Walk-through of a nanobody design series against a bacterial Fis family transcriptional regulator

An arginine exposed in a loop is the most distinctive residue of this site, a positive charge that a binder must either pair or avoid. It belongs to a Fis family transcriptional regulator from bacteria, and the binder was a nanobody. Every structure and every binding outcome described here was computed by a prediction model; none was measured.

Target sequence: MRNRLKNALSLMDCQTTESLISQFLPHCFSRSSLSALAVMVLSPRDNRLLSYSVDYAQPQVTTGLLDTDASDIRQPLVQVTFSRTPTCWENLSQGSHLEDSSLKTFIRGLPANTGIHGFPFCDHEGKPAGAICRLGTDLSHKEHEKGMTAIYYRIFCHHYGTLTRRMQIRTQNQQLHKLLQLAQEKERRLEAMMTHTMVTPALSQVSAPDLSGISDLTEALDRYESDILTYRMQADNDDLKEVATKLNMSKRALVYKLKKYGYLS
Starting nanobody sequence: QVQLVESGGGLVQAGGSLRLSCAASRSSFSVLLMGWYRQAPGKQRELVADIVENGRTKYADSVKGRFTIARDNAKNTAYLQMNSLKPEDTAVYYCNAFVQGDYSRQLWGQGTQVTVSS

In silico complex, binder last:
């Protein structure tokens, strides 16, 4: 039916991976005989699989119920995500390592012979990004290959990759903007230093020409010291031994001062 | 088309030893996890030991220190050395493997009877 195809294609209108998952799960679950349907999303920074799920007890998309440590390679959800191929566990109560897992807790509300049929998906670079996980009884790997279910899953996986590319581009643009701001600040500081050097010509060799503007001697001396240390560190490529030698100070004293002025953390 | 070929097992007196082996029959698949489960009459199947492709192992508490699992990745074969056997170790031992191929799945062997007499 063309209305079912139009509904499947509407997934491509989603602008975020979260909205894509939120549309996908209730739609596909309500047309299924599954006990639950989940999408696992790999978060490589946290080394975790983050879950979005629906079931009869919670027909709205719920997060966190199946969250798991991505390094737990004995866990079926982790195996599905990294398998790169469809994966089936016919009965999780037999032959599965579920000890102290979110999956064990989750399936307690499901039939005892519940299995998983998982479909991993990739990001725009072909790297593991997550998995669609079907939970139920009497699962068949061929069921997902037929009809509108196959179309929905293929559109989901394709558009997920499109959205991850879009997100990467946005992150790169934000990083570029930050680098431009830092470069402009560095250029402004260099211009200020060059203006100070031109106002204090080499013939005079005198310190700052207007001492009457100094109202806090400690602050003024600290500022001069900070400027000298910053300049020297940059000129000698952050070589602490070289800078300490040239400034006739101990390396320990140099490090203390650099931390005091924020050049080192 | 991948099959698990099991060997070993049988009858042994308490305190004795047995060695089980399990081989995945085809080299075209990656075997990520191999191990044994056991099932005594009237009981649910339980993990005995498993071993990941990178060599990490896991043992049930009841067999720690007595059983040792190892694998030969080139042959896709796992071995379970069972020492200091007790009558409560009597069960059918099933090889289990998680294989990755065109369709990834869990495979089970047909089972091997291990009987420990007092």
């Amino acid at each position: 039916m063309r209305n079912r195809l139009k509904n499947a294609l509407s997934l491509m209108d989603c602008q975020t991976t979260e909205s894509l998952i939120s549309q996908f799960l209730p739609h596909c679950f309500s047309r299924s005989s599954l006990s639950a349907l989940a999408v696992m999303v790999l978060s490589p920074r946290d080394n975790r699989l983050l879950s979005y799920s629906v079931d009869y007890a919670q027909p709205q998309v719920t997060t966190g119920l199946l969250d798991t440590d991505a390094s737990d390679i004995r866990q079926p959800l982790v195996q599905v995500t990294f398998s790169r191929t469809p994966t089936c566990w016919e009965n999780l109560s037999q032959g599965s390592h579920l000890e102290d897992s979110s999956l064990k807790t989750f399936i307690r509300g499901l039939p005892a012979n519940t299995g998983i049929h998982g479909f991993p998906f990739c990001d725009h670079e072909g790297k593991p990004a997550g998995a669609i996980c079907r939970l139920g009884t009497d699962l068949s790997h061929k069921e997902h290959e037929k009809g509108m279910t196959a179309i929905y899953y293929r559109i989901f996986c394709h558009h997920y990759g499109t959205l991850t590319r879009r997100m990467q581009i946005r992150t790169q643009n934000q990083q570029l903007h930050k680098l431009l701001q830092l470069a402009q600040e560095k250029e402004r500081r260099l211009e200020a230093m060059m203006t100070h050097t031109m106002v204090t010509p080499a013939l005079s060799q005198v310190s700052a020409p207007d001492l009457s503007g100094i109202s806090d001697l400690t602050e003024a001396l600290d500022r001069y010291e900070s400027d000298i240390l910053t300049y020297r560190m940059q000129a000698d490529n952050d070589d602490l031994k070289e800078v300490a030698t040239k400034l006739n100070m101990s390396k320990r004293a140099l490090v203390y001062k650099l931390k005091k002025y924020g050049y080192l953390s | 088309q991948v099959q698990l070929v099991e060997s070993g097992g049988g009858l042994v007196q308490a305190g004795g030893s047995l060695r089980l082996s399990c081989a995945a029959s085809r080299s075209s698949f990656s075997v990520l996890l191999m191990g044994w489960y056991r099932q005594a009459p009237g009981k649910q199947r339980e993990l005995v030991a498993d071993i990941v492709e990178n060599g990490r192992t896991k043992y049930a508490d009841s067999v720690k220190g007595r059983f040792t699992i190892a694998r030969d990745n080139a042959k896709n074969t796992a071995y379970l050395q069972m020492n200091s056997l007790k009558p409560e170790d009597t069960a059918v031992y099933y090889c289990n493997a998680f294989v990755q191929g065109d369709y990834s799945r869990q495979l089970w062997g047909q089972g091997t009877q291990v009987t420990v007499s007092s």

Both chains are numbered sequentially from their first residue, so the nanobody numbers follow no antibody scheme. The arginine is the target's Arg74. In the starting model, the nanobody's Asp50, in CDR2, formed a salt bridge with it, while Leu33 (CDR1) and Lys58 (CDR2) lay against it. The nanobody's CDR3 ran along a target strand containing Thr87, Cys88 and Trp89, near the loop residues Thr85 and Pro86 and the strand residue His117. Each mutant below was compared with the reference, meaning the best design up to that point.

1. The first mutant carried two substitutions, Asp50 to Phe in CDR2 and Ser104 to Arg in CDR3, and was predicted to weaken binding. The starting design stayed the reference. Asp50 had paired with the target's Arg74. Ser104 had hydrogen-bonded to Thr85 through both side chain and backbone, shared backbone hydrogen bonds with Pro86 and Cys88, and rested on Thr87. The model gave no reliable placement for either new residue. Phe has no charge, so losing the salt bridge probably contributed, but the pair cannot be separated.

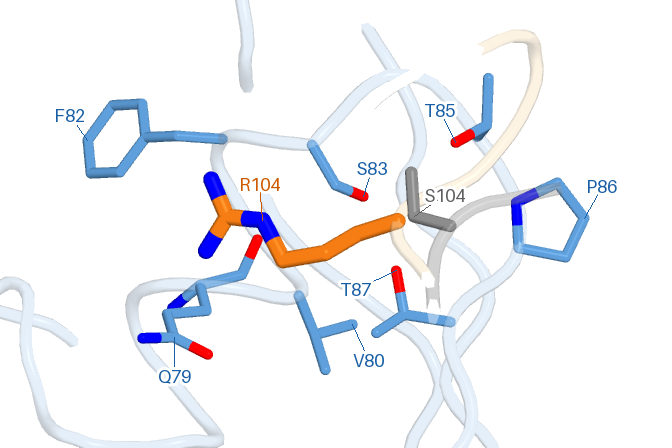
Ser104 to Arg, laid onto the earlier design's pose, with the old side chain in gray, the new one in orange and the target's residues, including Thr85, Pro86 and Thr87, in blue. Dashes in these pictures mark polar contacts in a single prediction; the text goes by what most predictions agree on, which may be fewer bonds.

2. Leu33 to Val in CDR1 and Gly101 to Arg in CDR3 came together, and the pair was predicted to weaken binding, leaving the reference unchanged. Leu33 had lain against the target's Arg74, and the backbone of Gly101 had hydrogen-bonded to Thr85. Neither replacement was placed with confidence. Val is smaller than Leu and may have covered less of Arg74, though the Arg at 101 could equally have been responsible.

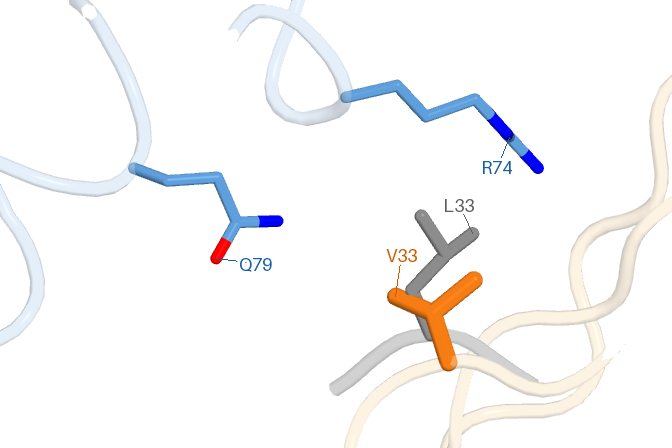
Leu33 to Val, drawn with the target's Arg74 and Gln79.

3. Next came a single CDR3 substitution, Arg105 to Tyr. Binding was predicted to weaken, and the reference stood. Arg105 had made only slight contact with the target's Cys88, and the model could not settle where the Tyr would sit. So little contact was at stake that the contacts do not explain the result.

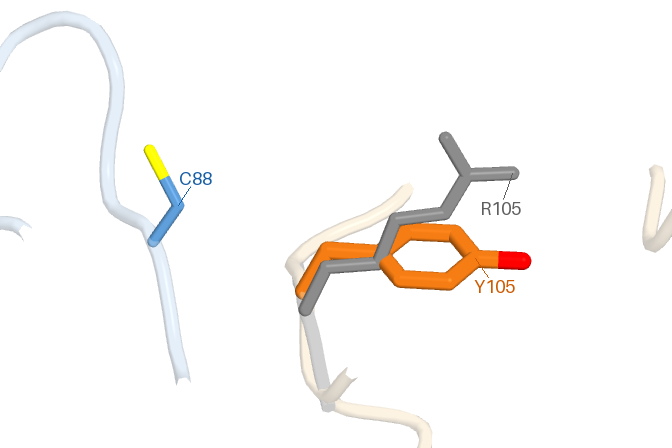
Arg105 to Tyr, drawn with the target's Cys88.

4. Gly101 to Leu, also in CDR3, was predicted to weaken binding, so the reference was kept. Gly101 has no side chain, and its contribution had been a backbone hydrogen bond to the target's Thr85. The pose around Leu101 was not trustworthy. A bulky side chain where there had been none may have disturbed the loop.

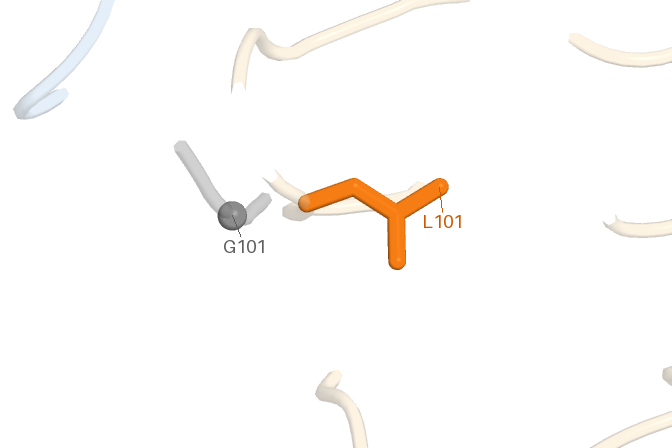
Gly101 to Leu, with no target residue close enough to be drawn.

5. Gln106 to Asn, near the end of CDR3, was predicted to strengthen binding, and this mutant became the reference. Gln106 had rested on the target's Trp89 while its side chain hydrogen-bonded to the backbone of Gly95. Asn106 kept the Trp89 contact but exchanged that hydrogen bond for one between its own backbone and that of Cys88. The nanobody's framework residue Arg45 also settled against the target's Gln94 and Gly95. Asn carries the same amide as Gln on a shorter side chain, which may have let the two backbones come together.

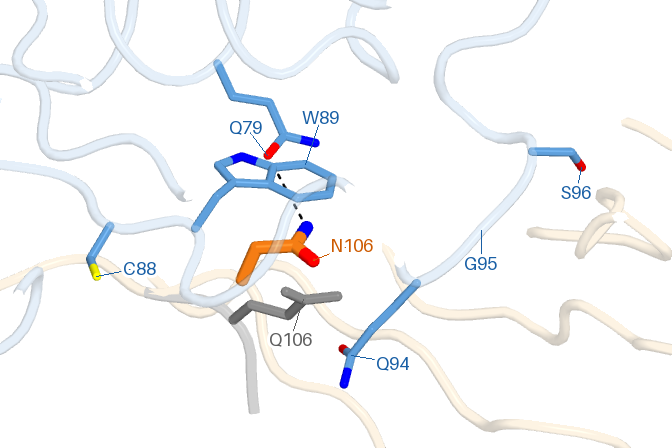
Gln106 to Asn, drawn with target residues including Cys88, Trp89, Gln94 and Gly95.

6. Two CDR3 substitutions followed, Gly101 to Asp and Asn106 back to Gln. Together they were predicted to weaken binding, and the reference held. Gly101 had offered its backbone hydrogen bond to the target's Thr85, and Asn106 its backbone hydrogen bond with Cys88 and its contact with Trp89. No dependable pose emerged for the new residues. Since Gln106 had already ranked below Asn106 on its own, the reversal might account for the loss; what Asp101 added is unknown.

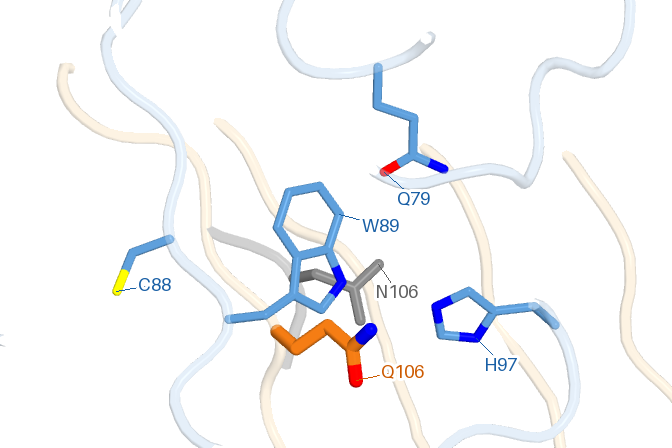
Asn106 to Gln, drawn with the target's Gln79, Cys88, Trp89 and His97.

7. Phe98 to Gln and Asp102 to Gly, both in CDR3, were predicted to weaken binding by a wide margin, so neither was carried forward. Phe98 had lain against the target's Gln79 and Thr87, whereas Asp102 had only grazed Thr85 and Pro86. The model was unsure of both replacements. Gln is polar and lacks an aromatic ring, so it probably packed less well than Phe, but the two effects were never separated.

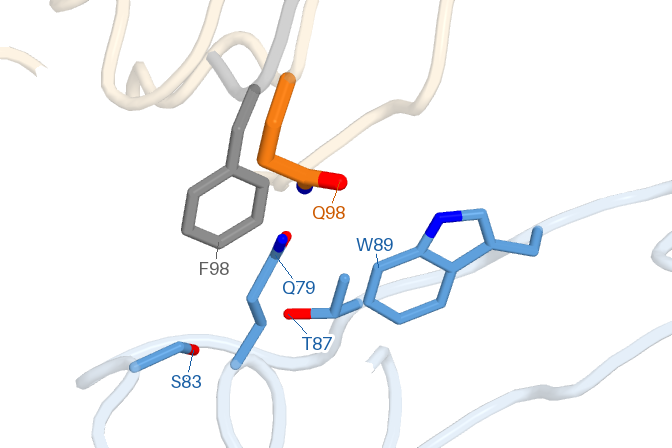
Phe98 to Gln, drawn with the target's Gln79, Ser83, Thr87 and Trp89.

8. Tyr103 to Phe, in the middle of CDR3, removed a single hydroxyl group and was predicted to weaken binding severely. The reference did not change. Tyr103 had rested on the target's Pro86, Cys88 and His117 and hydrogen-bonded to His117. Where Phe103 would sit was unclear. Without the hydroxyl, Phe could not make that hydrogen bond, which is a likely part of the loss.

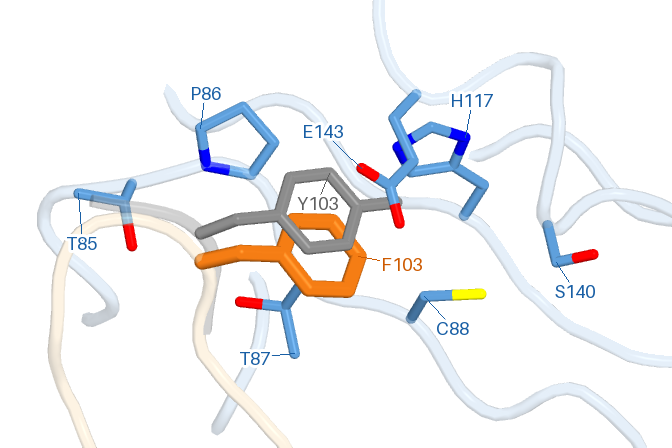
Tyr103 to Phe, drawn with target residues including Pro86, Cys88 and His117.

9. Ser28 to Asp and Leu33 to Tyr, both in CDR1, were tried as a pair. A large weakening of binding was predicted, and the reference remained. Ser28 had no steady contact with the target, while Leu33 lay against Arg74. Neither new side chain had a reliable position. Tyr is bulkier than Leu and may not have fitted beside Arg74, but a contribution from Asp28 cannot be excluded.

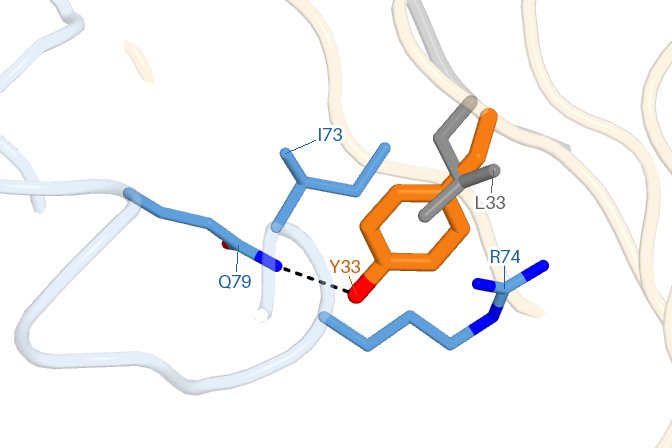
Leu33 to Tyr, drawn with the target's Ile73, Arg74 and Gln79.

10. Ser104 to Ile, in CDR3, was predicted to weaken binding greatly, so Ser104 stayed in the reference. Its side chain and backbone had both hydrogen-bonded to the target's Thr85, its backbone had bonded with those of Pro86 and Cys88, and it had lain on Thr87. The pose of Ile104 was uncertain. An Ile side chain cannot hydrogen-bond, so at least the side-chain link to Thr85 was probably lost.

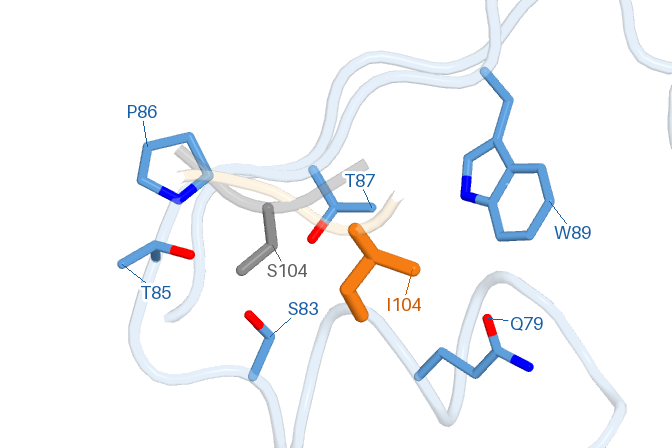
Ser104 to Ile, drawn with target residues including Thr85, Pro86 and Thr87.

11. Asp102 to Glu and Arg105 to Tyr, neighbors in CDR3, were predicted to strengthen binding together, and the double mutant became the reference. Glu102 only grazed the target's Thr85 and Pro86, as Asp102 had. Arg105 had formed a salt bridge with the target's Glu90; Tyr105 instead lay against His141. Nearby, Tyr103 gave up its hydrogen bond to His117 and its contact with Cys88 but gained a hydrogen bond to Glu145, and Arg45 moved off Gly95. An aromatic ring may suit His141. Still, Tyr105 alone had weakened the starting design, so the gain may depend on Glu102, on Asn106 or on both.

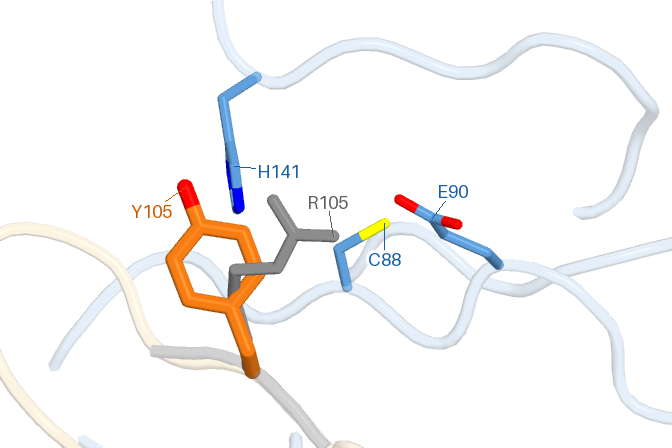
Arg105 to Tyr, drawn with the target's Cys88, Glu90 and His141.

12. Tyr103 to Trp was predicted to strengthen binding, and it was carried into the reference. Tyr103 had by then rested on the target's Pro86 and His141 and hydrogen-bonded to Glu145. Trp103 lost that hydrogen bond but spread over Pro86, Thr87, Cys88, His117, Phe119, His141 and His144. Ser104 regained its backbone hydrogen bond to Thr85, and Tyr105 now touched Cys88 and hydrogen-bonded to His141. The larger aromatic surface of Trp probably explains much of the gain.

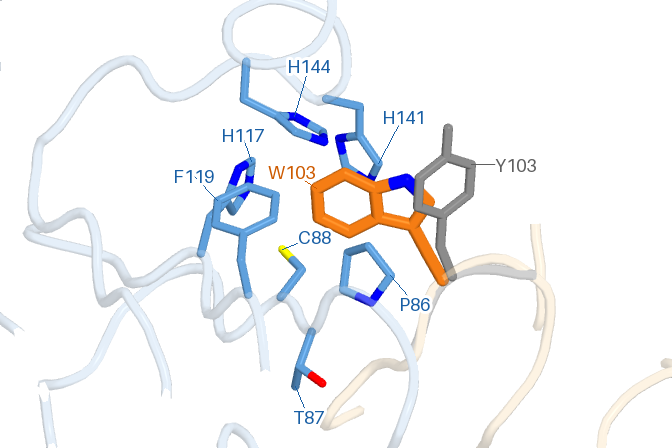
Tyr103 to Trp, drawn with target residues including Cys88, His117, Phe119, His141 and His144.

13. Asp50 to Gln, in CDR2, was predicted to weaken binding heavily, and the reference kept its Asp. That residue had rested on the target's Arg74 and formed a salt bridge with it. No firm position was found for Gln50. Gln is similar in polarity but neutral, so the lost charge pairing is the likeliest reason.

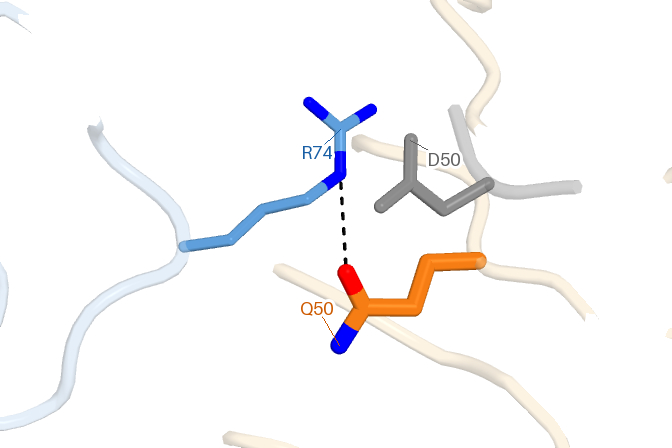
Asp50 to Gln, drawn with the target's Arg74.

14. Tyr105 to Arg restored the starting residue at this CDR3 position and was predicted to weaken binding. The reference was retained. Tyr105 had touched the target's Cys88 and His141 and hydrogen-bonded to His141. Arg105 stayed on Cys88 and formed a salt bridge with Glu90, but it lost His141, and the backbone hydrogen bond from Ser104 to Thr85 disappeared. The new charge pairing apparently did not repay those losses.

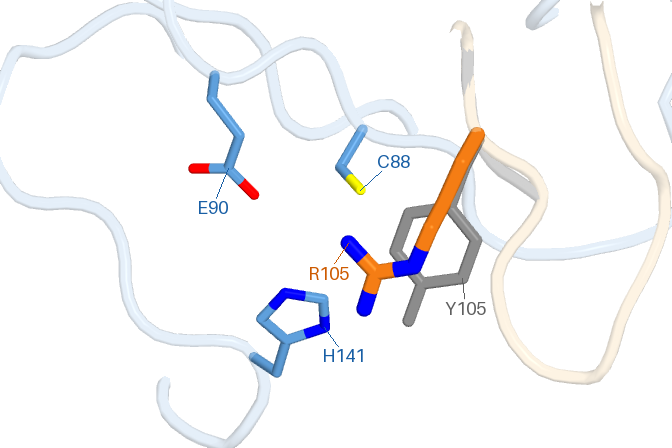
Tyr105 to Arg, drawn with the target's Cys88, Glu90 and His141.

15. Phe98 to Val, in CDR3, was predicted to weaken binding by a large margin, and Phe98 was kept. Phe98 had lain against the target's Gln79 and Thr87. Val98 merely brushed Gln79 and lost Thr87, although the nanobody's Tyr37 gained a contact with Gly95. Val is smaller and not aromatic, so it probably left part of this surface uncovered.

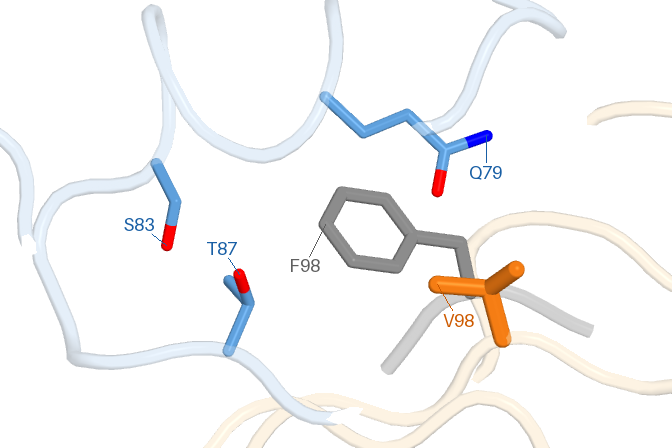
Phe98 to Val, drawn with the target's Gln79, Ser83 and Thr87.

16. Val52 to Pro in CDR2 and Trp103 to Ile in CDR3 were combined, and binding was predicted to weaken; the reference stood. Pro52 rested more firmly on the target's Ile73 than Val52 had, and the backbone of Arg56 gained a hydrogen bond to Arg74. Ile103, however, kept only His141 of the seven target residues Trp103 had covered, and Tyr105 lost its hydrogen bond to His141. The smaller Ile was probably the costly part, though Pro52 was not tested alone.

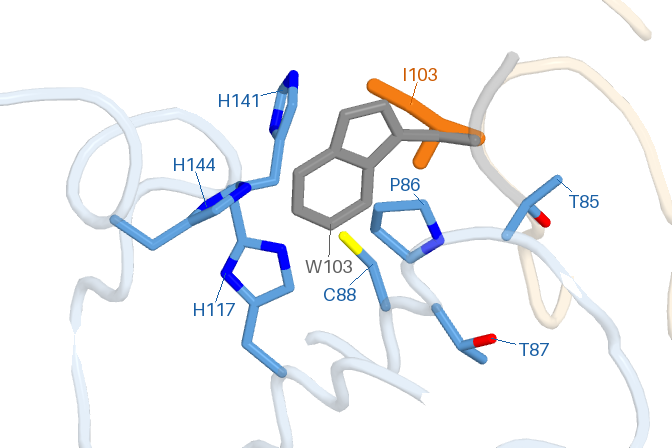
Trp103 to Ile, drawn with target residues including Pro86, Cys88, His117, His141 and His144.

The best design overall was therefore the mutant that introduced Trp103. It differed from the start by Asp102 to Glu, Tyr103 to Trp, Arg105 to Tyr and Gln106 to Asn, and its predicted binding was far stronger. Confidence in its modelled interface was only moderate.

Final nanobody sequence: QVQLVESGGGLVQAGGSLRLSCAASRSSFSVLLMGWYRQAPGKQRELVADIVENGRTKYADSVKGRFTIARDNAKNTAYLQMNSLKPEDTAVYYCNAFVQGEWSYNLWGQGTQVTVSS

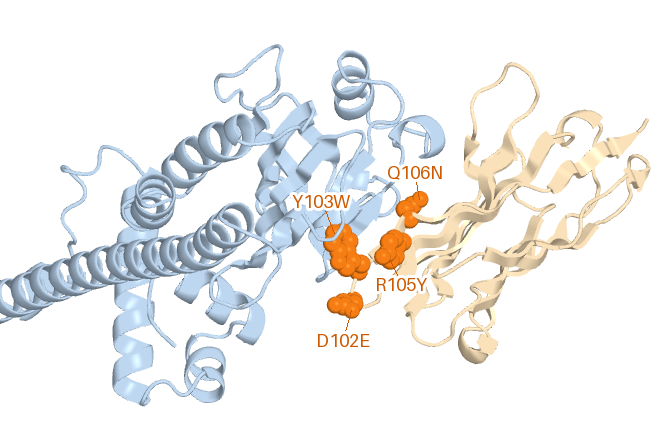
The whole final complex, with the target in pale blue, the nanobody in pale orange and the side chains that differ from the start as orange spheres.

What this target wants from a binder, as far as the predictions go, is a negative charge for Arg74 and a CDR3 that covers the strand around Cys88. At position 50 they favored Asp; neutral Gln was much worse. At 103 they favored a broad aromatic residue, with Trp above Tyr and Tyr far above Phe. Phe98 served better than the smaller Val, and Ser104, with its hydrogen bonds to Thr85, far better than Ile. Asn106 was preferred to Gln. Tyr105 was favored beside His141 once Glu102 and Asn106 were present, but not in the starting design, and the share owed to Glu102 is unresolved. Gly101 is best left without a side chain: Leu weakened predicted binding alone, and Arg and Asp did so in pairs. Leu33 also looks worth keeping, but less surely, because Val and Tyr were tried there only alongside other substitutions. The predictions advise against removing the charge facing Arg74, shrinking the aromatic residues at 98 and 103, or replacing Ser104 with a side chain that cannot hydrogen-bond.